# Swapping side chains on a minibinder for a LytTR family regulator

The target is a LytTR family transcriptional regulator from Emticicia.

Target sequence: MNNELLITIDKHLTIRSSQILMLKADINYTHIVMEDGSSVLSSRTLGIFERRLFNQSFFRPNRSVIINLNYIVDFQQEASTIRMENDESITISRRRVKGFLKKSRNISYTNKDLSW

Starting binder: MFALDMMDDDEKAKFEASVKKYEGADLSDLDALLTFTRDTFAANGLEVDADTREALRELAPSPYTHEEKAEMVGLLLADGLEWAEEEAQQ

Folding the sequences together gives this model.
Amino acid sequence: MNNELLITIDKHLTIRSSQILMLKADINYTHIVMEDGSSVLSSRTLGIFERRLFNQSFFRPNRSVIINLNYIVDFQQEASTIRMENDESITISRRRVKGFLKKSRNISYTNKDLSW
Amino acid sequence: MFALDMMDDDEKAKFEASVKKYEGADLSDLDALLTFTRDTFAANGLEVDADTREALRELAPSPYTHEEKAEMVGLLLADGLEWAEEEAQQ
Repeated sequence: MNNELLITIDKHLTIRSSQILMLKADINYTHIVMEDGSSVLSSRTLGIFERRLFNQSFFRPNRSVIINLNYIVDFQQEASTIRMENDESITISRRRVKGFLKKSRNISYTNKDLSW
Repeated sequence: MFALDMMDDDEKAKFEASVKKYEGADLSDLDALLTFTRDTFAANGLEVDADTREALRELAPSPYTHEEKAEMVGLLLADGLEWAEEEAQQ
């Protein structure tokens, strides 16, 4: 079942959570990186989005980013590195590895490499 | 509970005890949510800073369940523990 959330950005823009590849903290705003390569900016903090996406297939591997688990290509636990479909490498903090593995295993197996 | 996976055994035990202690609290009431969070953080030697208080102001009126709000306090705690570890390594 598609568990998709509609997210309103700055009153006038609504996006679907399934369209989000990752969200990145910037000094004064959040960059919402879309799966199609475009970006949307929000004045809201990354923490607000983490809470709004709490029940969705998203995960915060460090203080700087939130990732969509459906768009992960690879995880190298030895290097603490997650690779995303846009070829970005994301470092996962020590405390978050166990939770990441558990939440990732609950995602549909048809979309991801399960060797991790 | 997802937050527990970010905690060691001692931290888990403290957090679970705090969740149980406040299981009857109304976490939609900001004062109650602040009290739960302060007690939870203090058990781990952490103080609730202004950024965390702001997060709780957003969380209290949210439509999340009691259990989901407690989980989000756990996530805030895990973030605080991570930052404290990074500062200690500086």

Every structure and binding outcome described here is a computational prediction, not a measurement.

## A55V

Which binds more tightly, the A55V variant or the starting design? The variant is predicted to. In binder helix 4, A55 only grazes the target's R51. Valine rests against both G47 and R51, and the binder's E58 and L59 also settle against that arginine. The larger side chain probably fills a gap. A55V is carried forward.

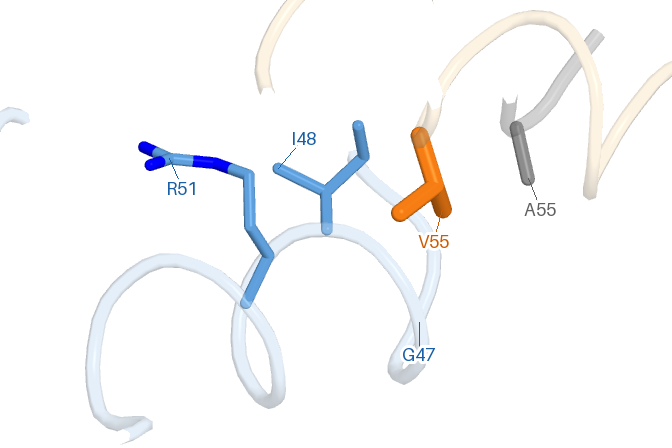
A55V beside target G47, I48 and R51, with the old side chain gray, the new one orange and target residues blue. Only one of the repeated predictions is pictured each time, with dashes for its possible hydrogen bonds; the description keeps to bonds found in a majority of the models.

## E68Q

How would E68Q change engagement with the target? Predicted engagement stays level with the best design so far, so the swap is left out. In binder helix 5, glutamine keeps glutamate's contact with target F54 but loses its hydrogen bond to N55, which suggests that bond contributes little.

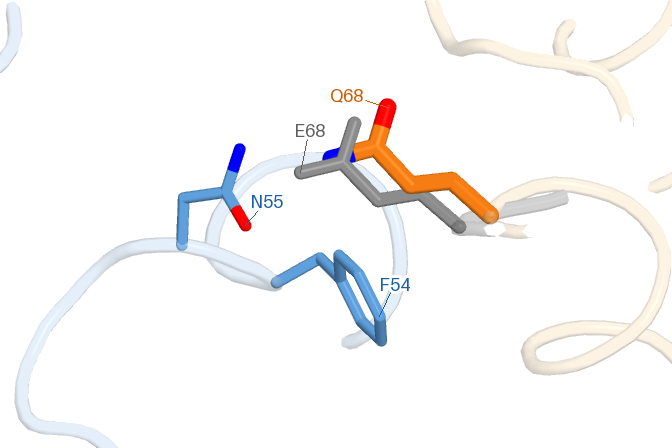
E68Q beside target F54 and N55.

## L59Q

Does L59Q make the complex less stable? Yes, predicted stability falls. Both side chains lie against target R51, but with glutamine, the binder's neighboring E58 loses its packing and salt bridge with that arginine. Leucine may help hold R51 where E58 can reach it, and it stays.

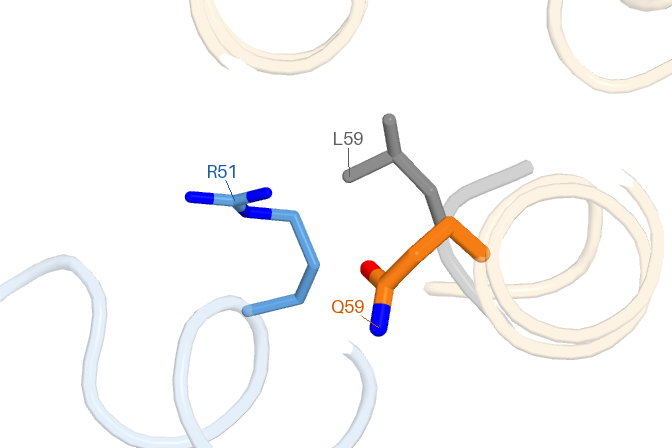
L59Q beside target R51.

## E58M

How would binding shift if the binder took on E58M? It is predicted to weaken. Methionine preserves the packing against target I48 and R51, but a neutral side chain cannot replace glutamate's salt bridges to R51 and R52. Charge appears to matter beside these arginines, and E58 is kept.

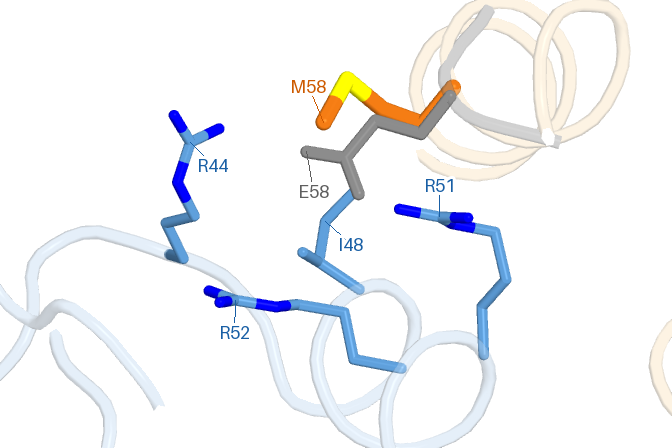
E58M among target R44, I48, R51 and R52.

## E54N

Does E54N weaken the interaction? No, the modelled interaction is essentially unaffected. E54, in binder helix 4, leans on target I48, which the shorter asparagine hardly reaches. The hydrogen bond from binder E68 to target N55 also disappears. Neither contact seems decisive, and the swap is not adopted.

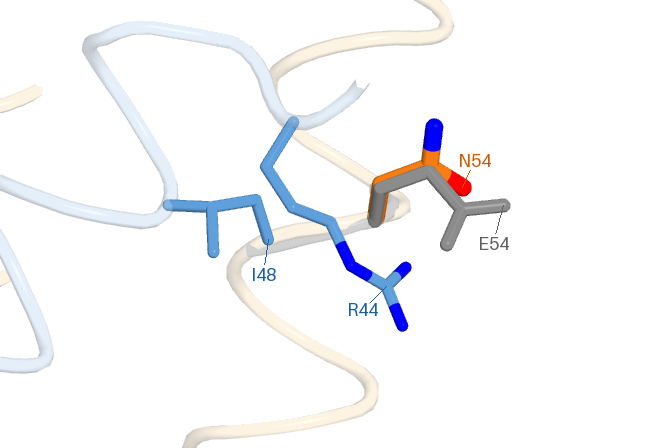
E54N beside target R44 and I48.

## M6D

Which binds more tightly, the M6D variant or the best design so far? The best design so far, by a wide predicted margin. M6, in binder helix 1, nestles against target F59 and R96 and makes a backbone hydrogen bond to R95. With aspartate, the binder cannot be placed reliably, so its new contacts are unknown. A short, charged group is plausibly a poor substitute for methionine's greasy chain.

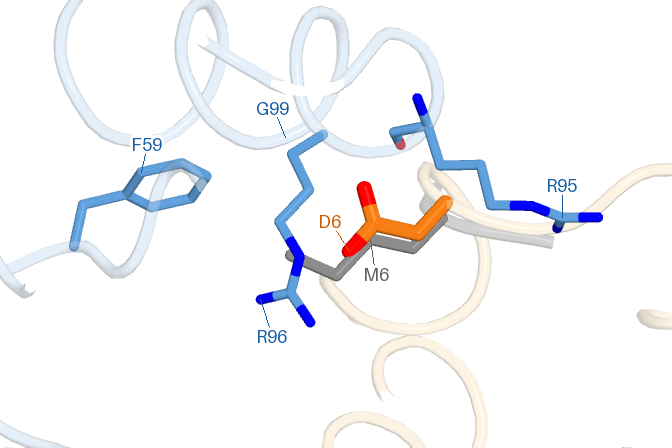
M6D with target F59, R95, R96 and G99.

## M6E

How would M6E change engagement? It sharply weakens predicted engagement, and again no trustworthy bound arrangement emerges. Glutamate is closer to methionine in length, so reach alone is unlikely to explain both losses. Despite the target arginines nearby, this spot seems to need a nonpolar side chain. M6 stays.

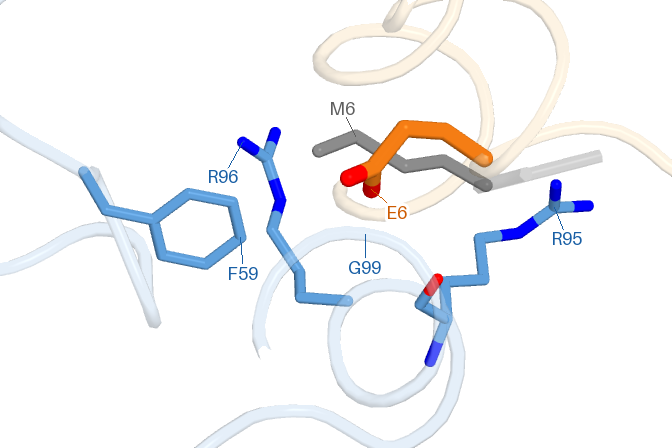
M6E with target F59, R95, R96 and G99.

## M72F

Does M72F make the association less stable? No, computed stability is about the same. In binder helix 5, phenylalanine keeps methionine's contacts with target R51 and F54 and adds E50. Binder Y64 gains contact with R51 as V55 loses it, and binder E68 loses its bond to target N55. These changes may cancel out, and M72 remains.

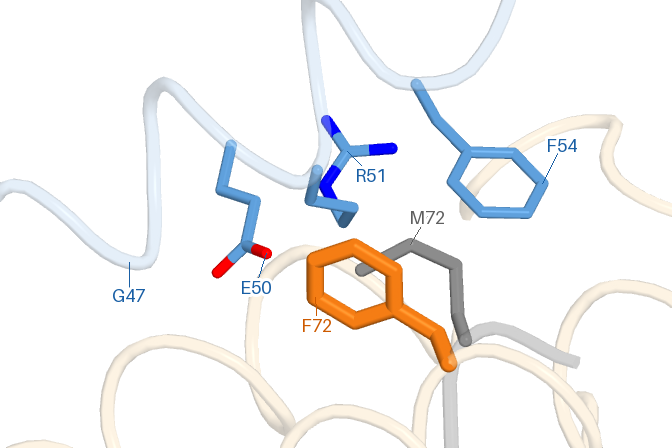
M72F among target G47, E50, R51 and F54.

## E11D

How would binding shift with E11D? It is not expected to shift. E11, in binder helix 2, forms a salt bridge with target R95, while the shorter aspartate finds no lasting partner. Binder M6 also loses its backbone bond to R95. A salt bridge gained between binder E86 and target R63 may compensate. E11 is retained.

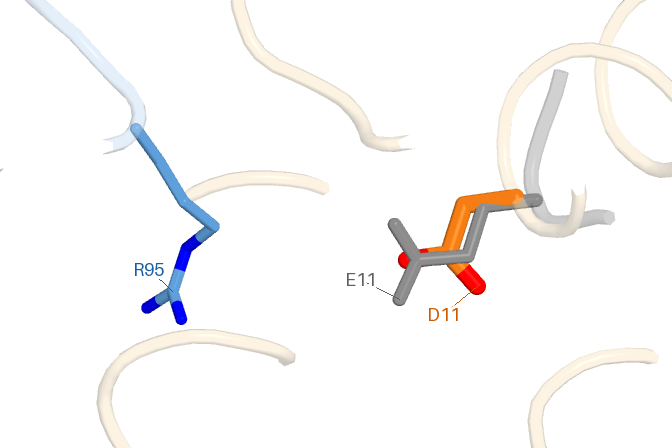
E11D beside target R95.

## W83Q

Does W83Q weaken the interaction? No, the predicted interaction becomes much tighter. In binder helix 5, tryptophan simply lies against target R63. Glutamine keeps that contact and adds a hydrogen bond, and binder E82 now touches R63 too, although binder M6 loses contact with target F59. A smaller side chain that accepts hydrogen bonds probably suits this arginine better. The best design so far now carries A55V+W83Q.

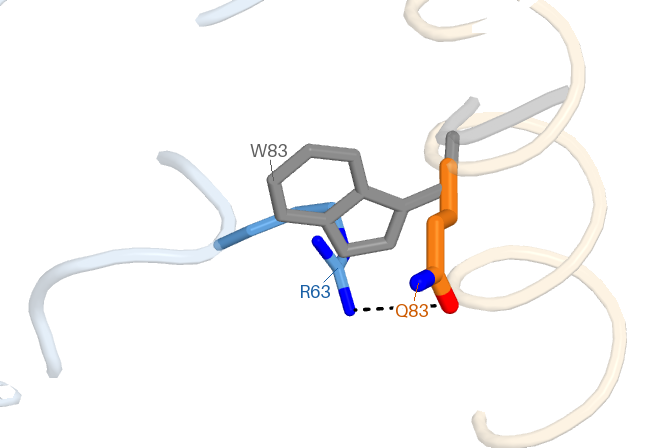
W83Q beside target R63.

## E82W

Which binds more tightly, the E82W variant or the best design so far? The predictions strongly favor the best design so far. Binder E82 touches target R63 and R95, hydrogen bonds to S93 and forms a salt bridge with R96. Tryptophan keeps all but the salt bridge and adds packing against N62 and S93. Elsewhere, binder M6, V55 and D79 lose packing against target R95, R51 and R63, respectively. Extra bulk apparently cannot replace the charge.

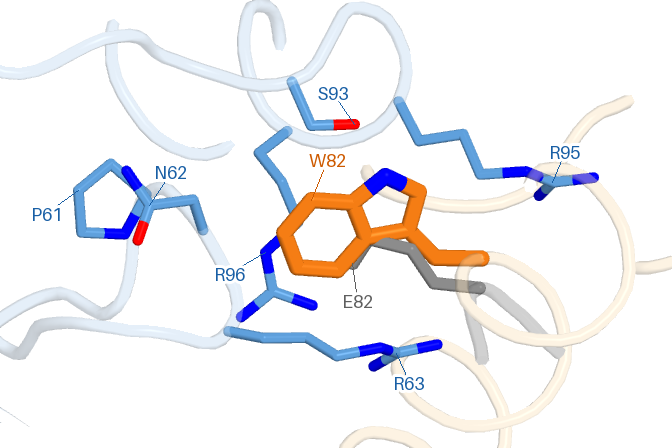
E82W among target N62, R63, S93, R95 and R96.

## D79W

How would D79W change engagement? It weakens modelled engagement. D79, in binder helix 5, forms salt bridges with target R60, R63 and R96. Tryptophan touches those arginines and N62 and hydrogen bonds to target E50, but it cannot balance their positive charge, which is the likely problem. Binder Q83 also loses its hydrogen bond to R63. D79 stays.

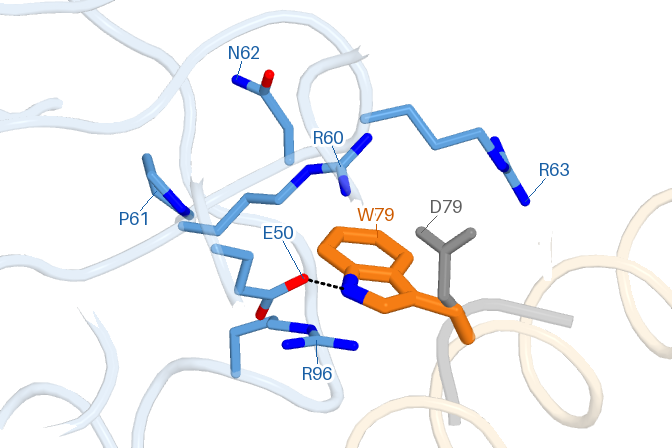
D79W among target E50, R60, N62, R63 and R96.

## F2E

Does F2E make the complex less stable? No, predicted stability is similar. F2, in binder helix 1, sits against target F59, G99 and K103. Glutamate trades that packing for a salt bridge to K103, apparently an even exchange, in contrast to the same acid at binder position 6. The swap is not carried forward.

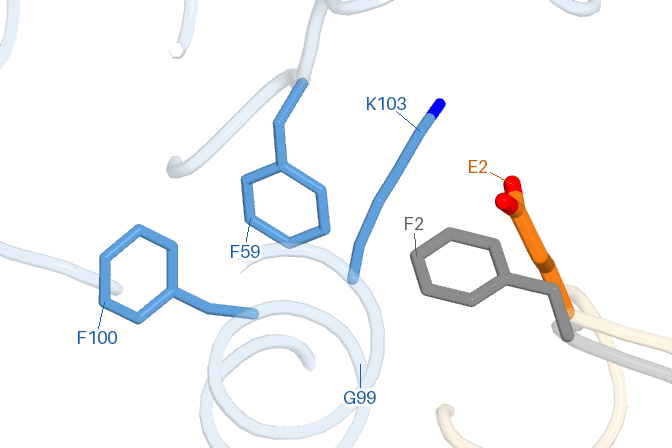
F2E beside target F59, G99, F100 and K103.

## L59W

How would binding shift if the binder took on L59W? It is expected to weaken. Tryptophan keeps leucine's contact with target R51 and also reaches F54, but binder V55 loses target G47, and binder E58 loses its packing and salt bridge with R51. L59Q disrupts the same pairing, suggesting that leucine's value lies in supporting it. L59 is kept.

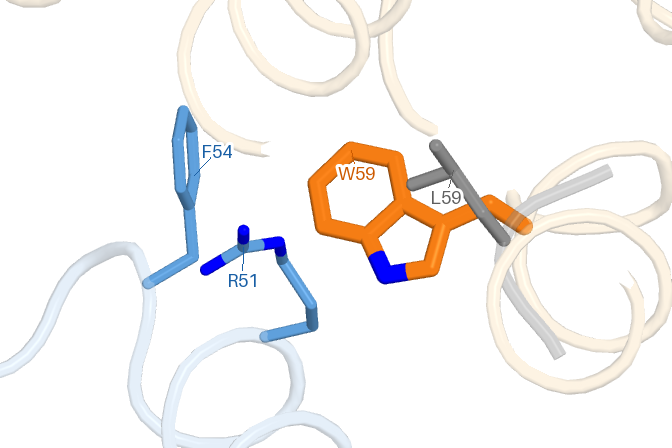
L59W beside target R51 and F54.

## E82A

Does E82A weaken the interaction? Yes, it is predicted to. Alanine still touches target R95 but gives up the R63 contact, the S93 hydrogen bond and the R96 salt bridge. Binder V55 also loses contact with target I48 and R51. With both a small and a large neutral replacement faring worse, the charge looks important, and E82 stays.

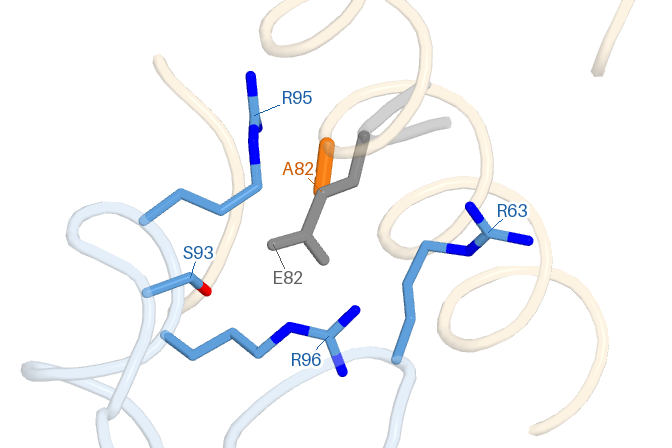
E82A among target R63, S93, R95 and R96.

## M72F on the A55V+W83Q design

With Q83 now in place, which binds more tightly, the M72F variant or the best design so far? Neither; the predictions look equivalent. Phenylalanine touches target R51 and F54 just as methionine does, while binder V55 again loses R51. The ring seems to offer no advantage, so M72 remains.

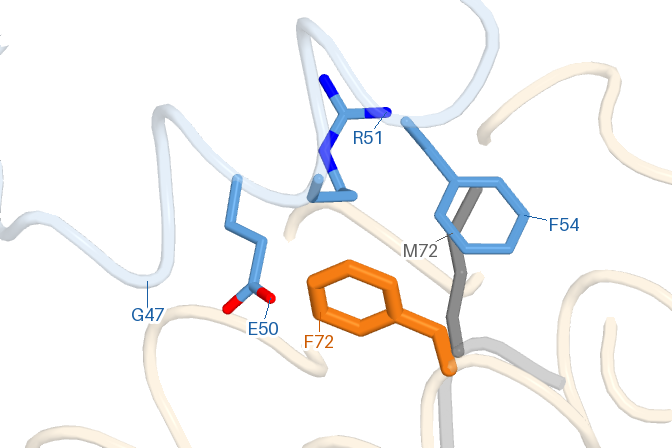
M72F beside target G47, E50, R51 and F54.

## Y64M

How would Y64M change engagement? It greatly strengthens predicted engagement. Y64, in a binder loop, rests on target F54 and hydrogen bonds to the backbone of R51. Methionine keeps only the F54 contact. Elsewhere, binder D51, E58 and M72 gain packing against target T45, R52 and E50, respectively, while binder V55 loses R51 and M72 loses F54. A flexible side chain may let the helices settle differently, but the contacts do not clearly explain so large a gain. Y64M is kept.

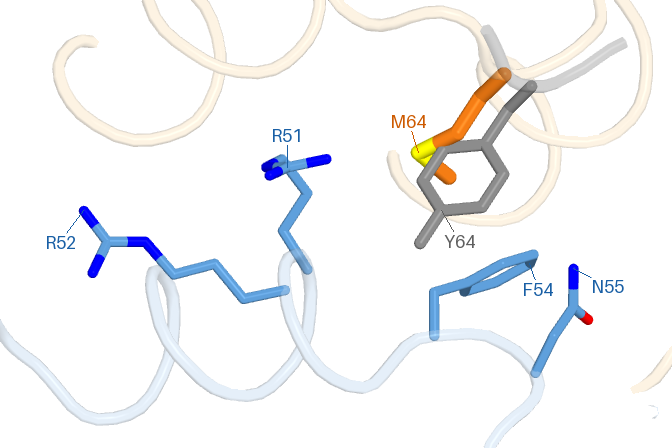
Y64M beside target R51, R52, F54 and N55.

## The resulting design

The best design overall is A55V+Y64M+W83Q. It has a confidently modelled interface and is predicted to bind far better than the start.

Final binder: MFALDMMDDDEKAKFEASVKKYEGADLSDLDALLTFTRDTFAANGLEVDADTREVLRELAPSPMTHEEKAEMVGLLLADGLEQAEEEAQQ

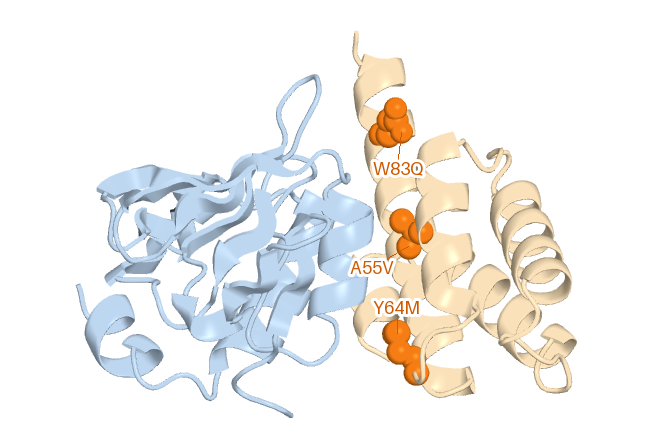
The whole final complex, with the target pale blue, the binder pale orange and the side chains that differ from the start as orange spheres.

## What this target wants from a binder

The predictions favor acidic side chains facing the target's arginines. Binder E58 pairs with target R51 and R52, binder D79 with target R60, R63 and R96, and binder E82 with target R96. Every neutral replacement tried at these positions lowers predicted binding. At binder position 83, a hydrogen-bonding glutamine is much preferred to tryptophan beside target R63.

They also favor moderately sized nonpolar side chains at the packing sites: binder M6 against target R95 and R96, V55 against target G47 and I48, L59 against target R51, and M64 against target F54. Binder positions 2, 11, 54, 68 and 72 tolerate the swaps tried but gain nothing from them.

The predictions argue against an acid at binder position 6, tryptophan at 59, 79, 82 or 83, and swaps that break the salt bridge between binder E58 and target R51.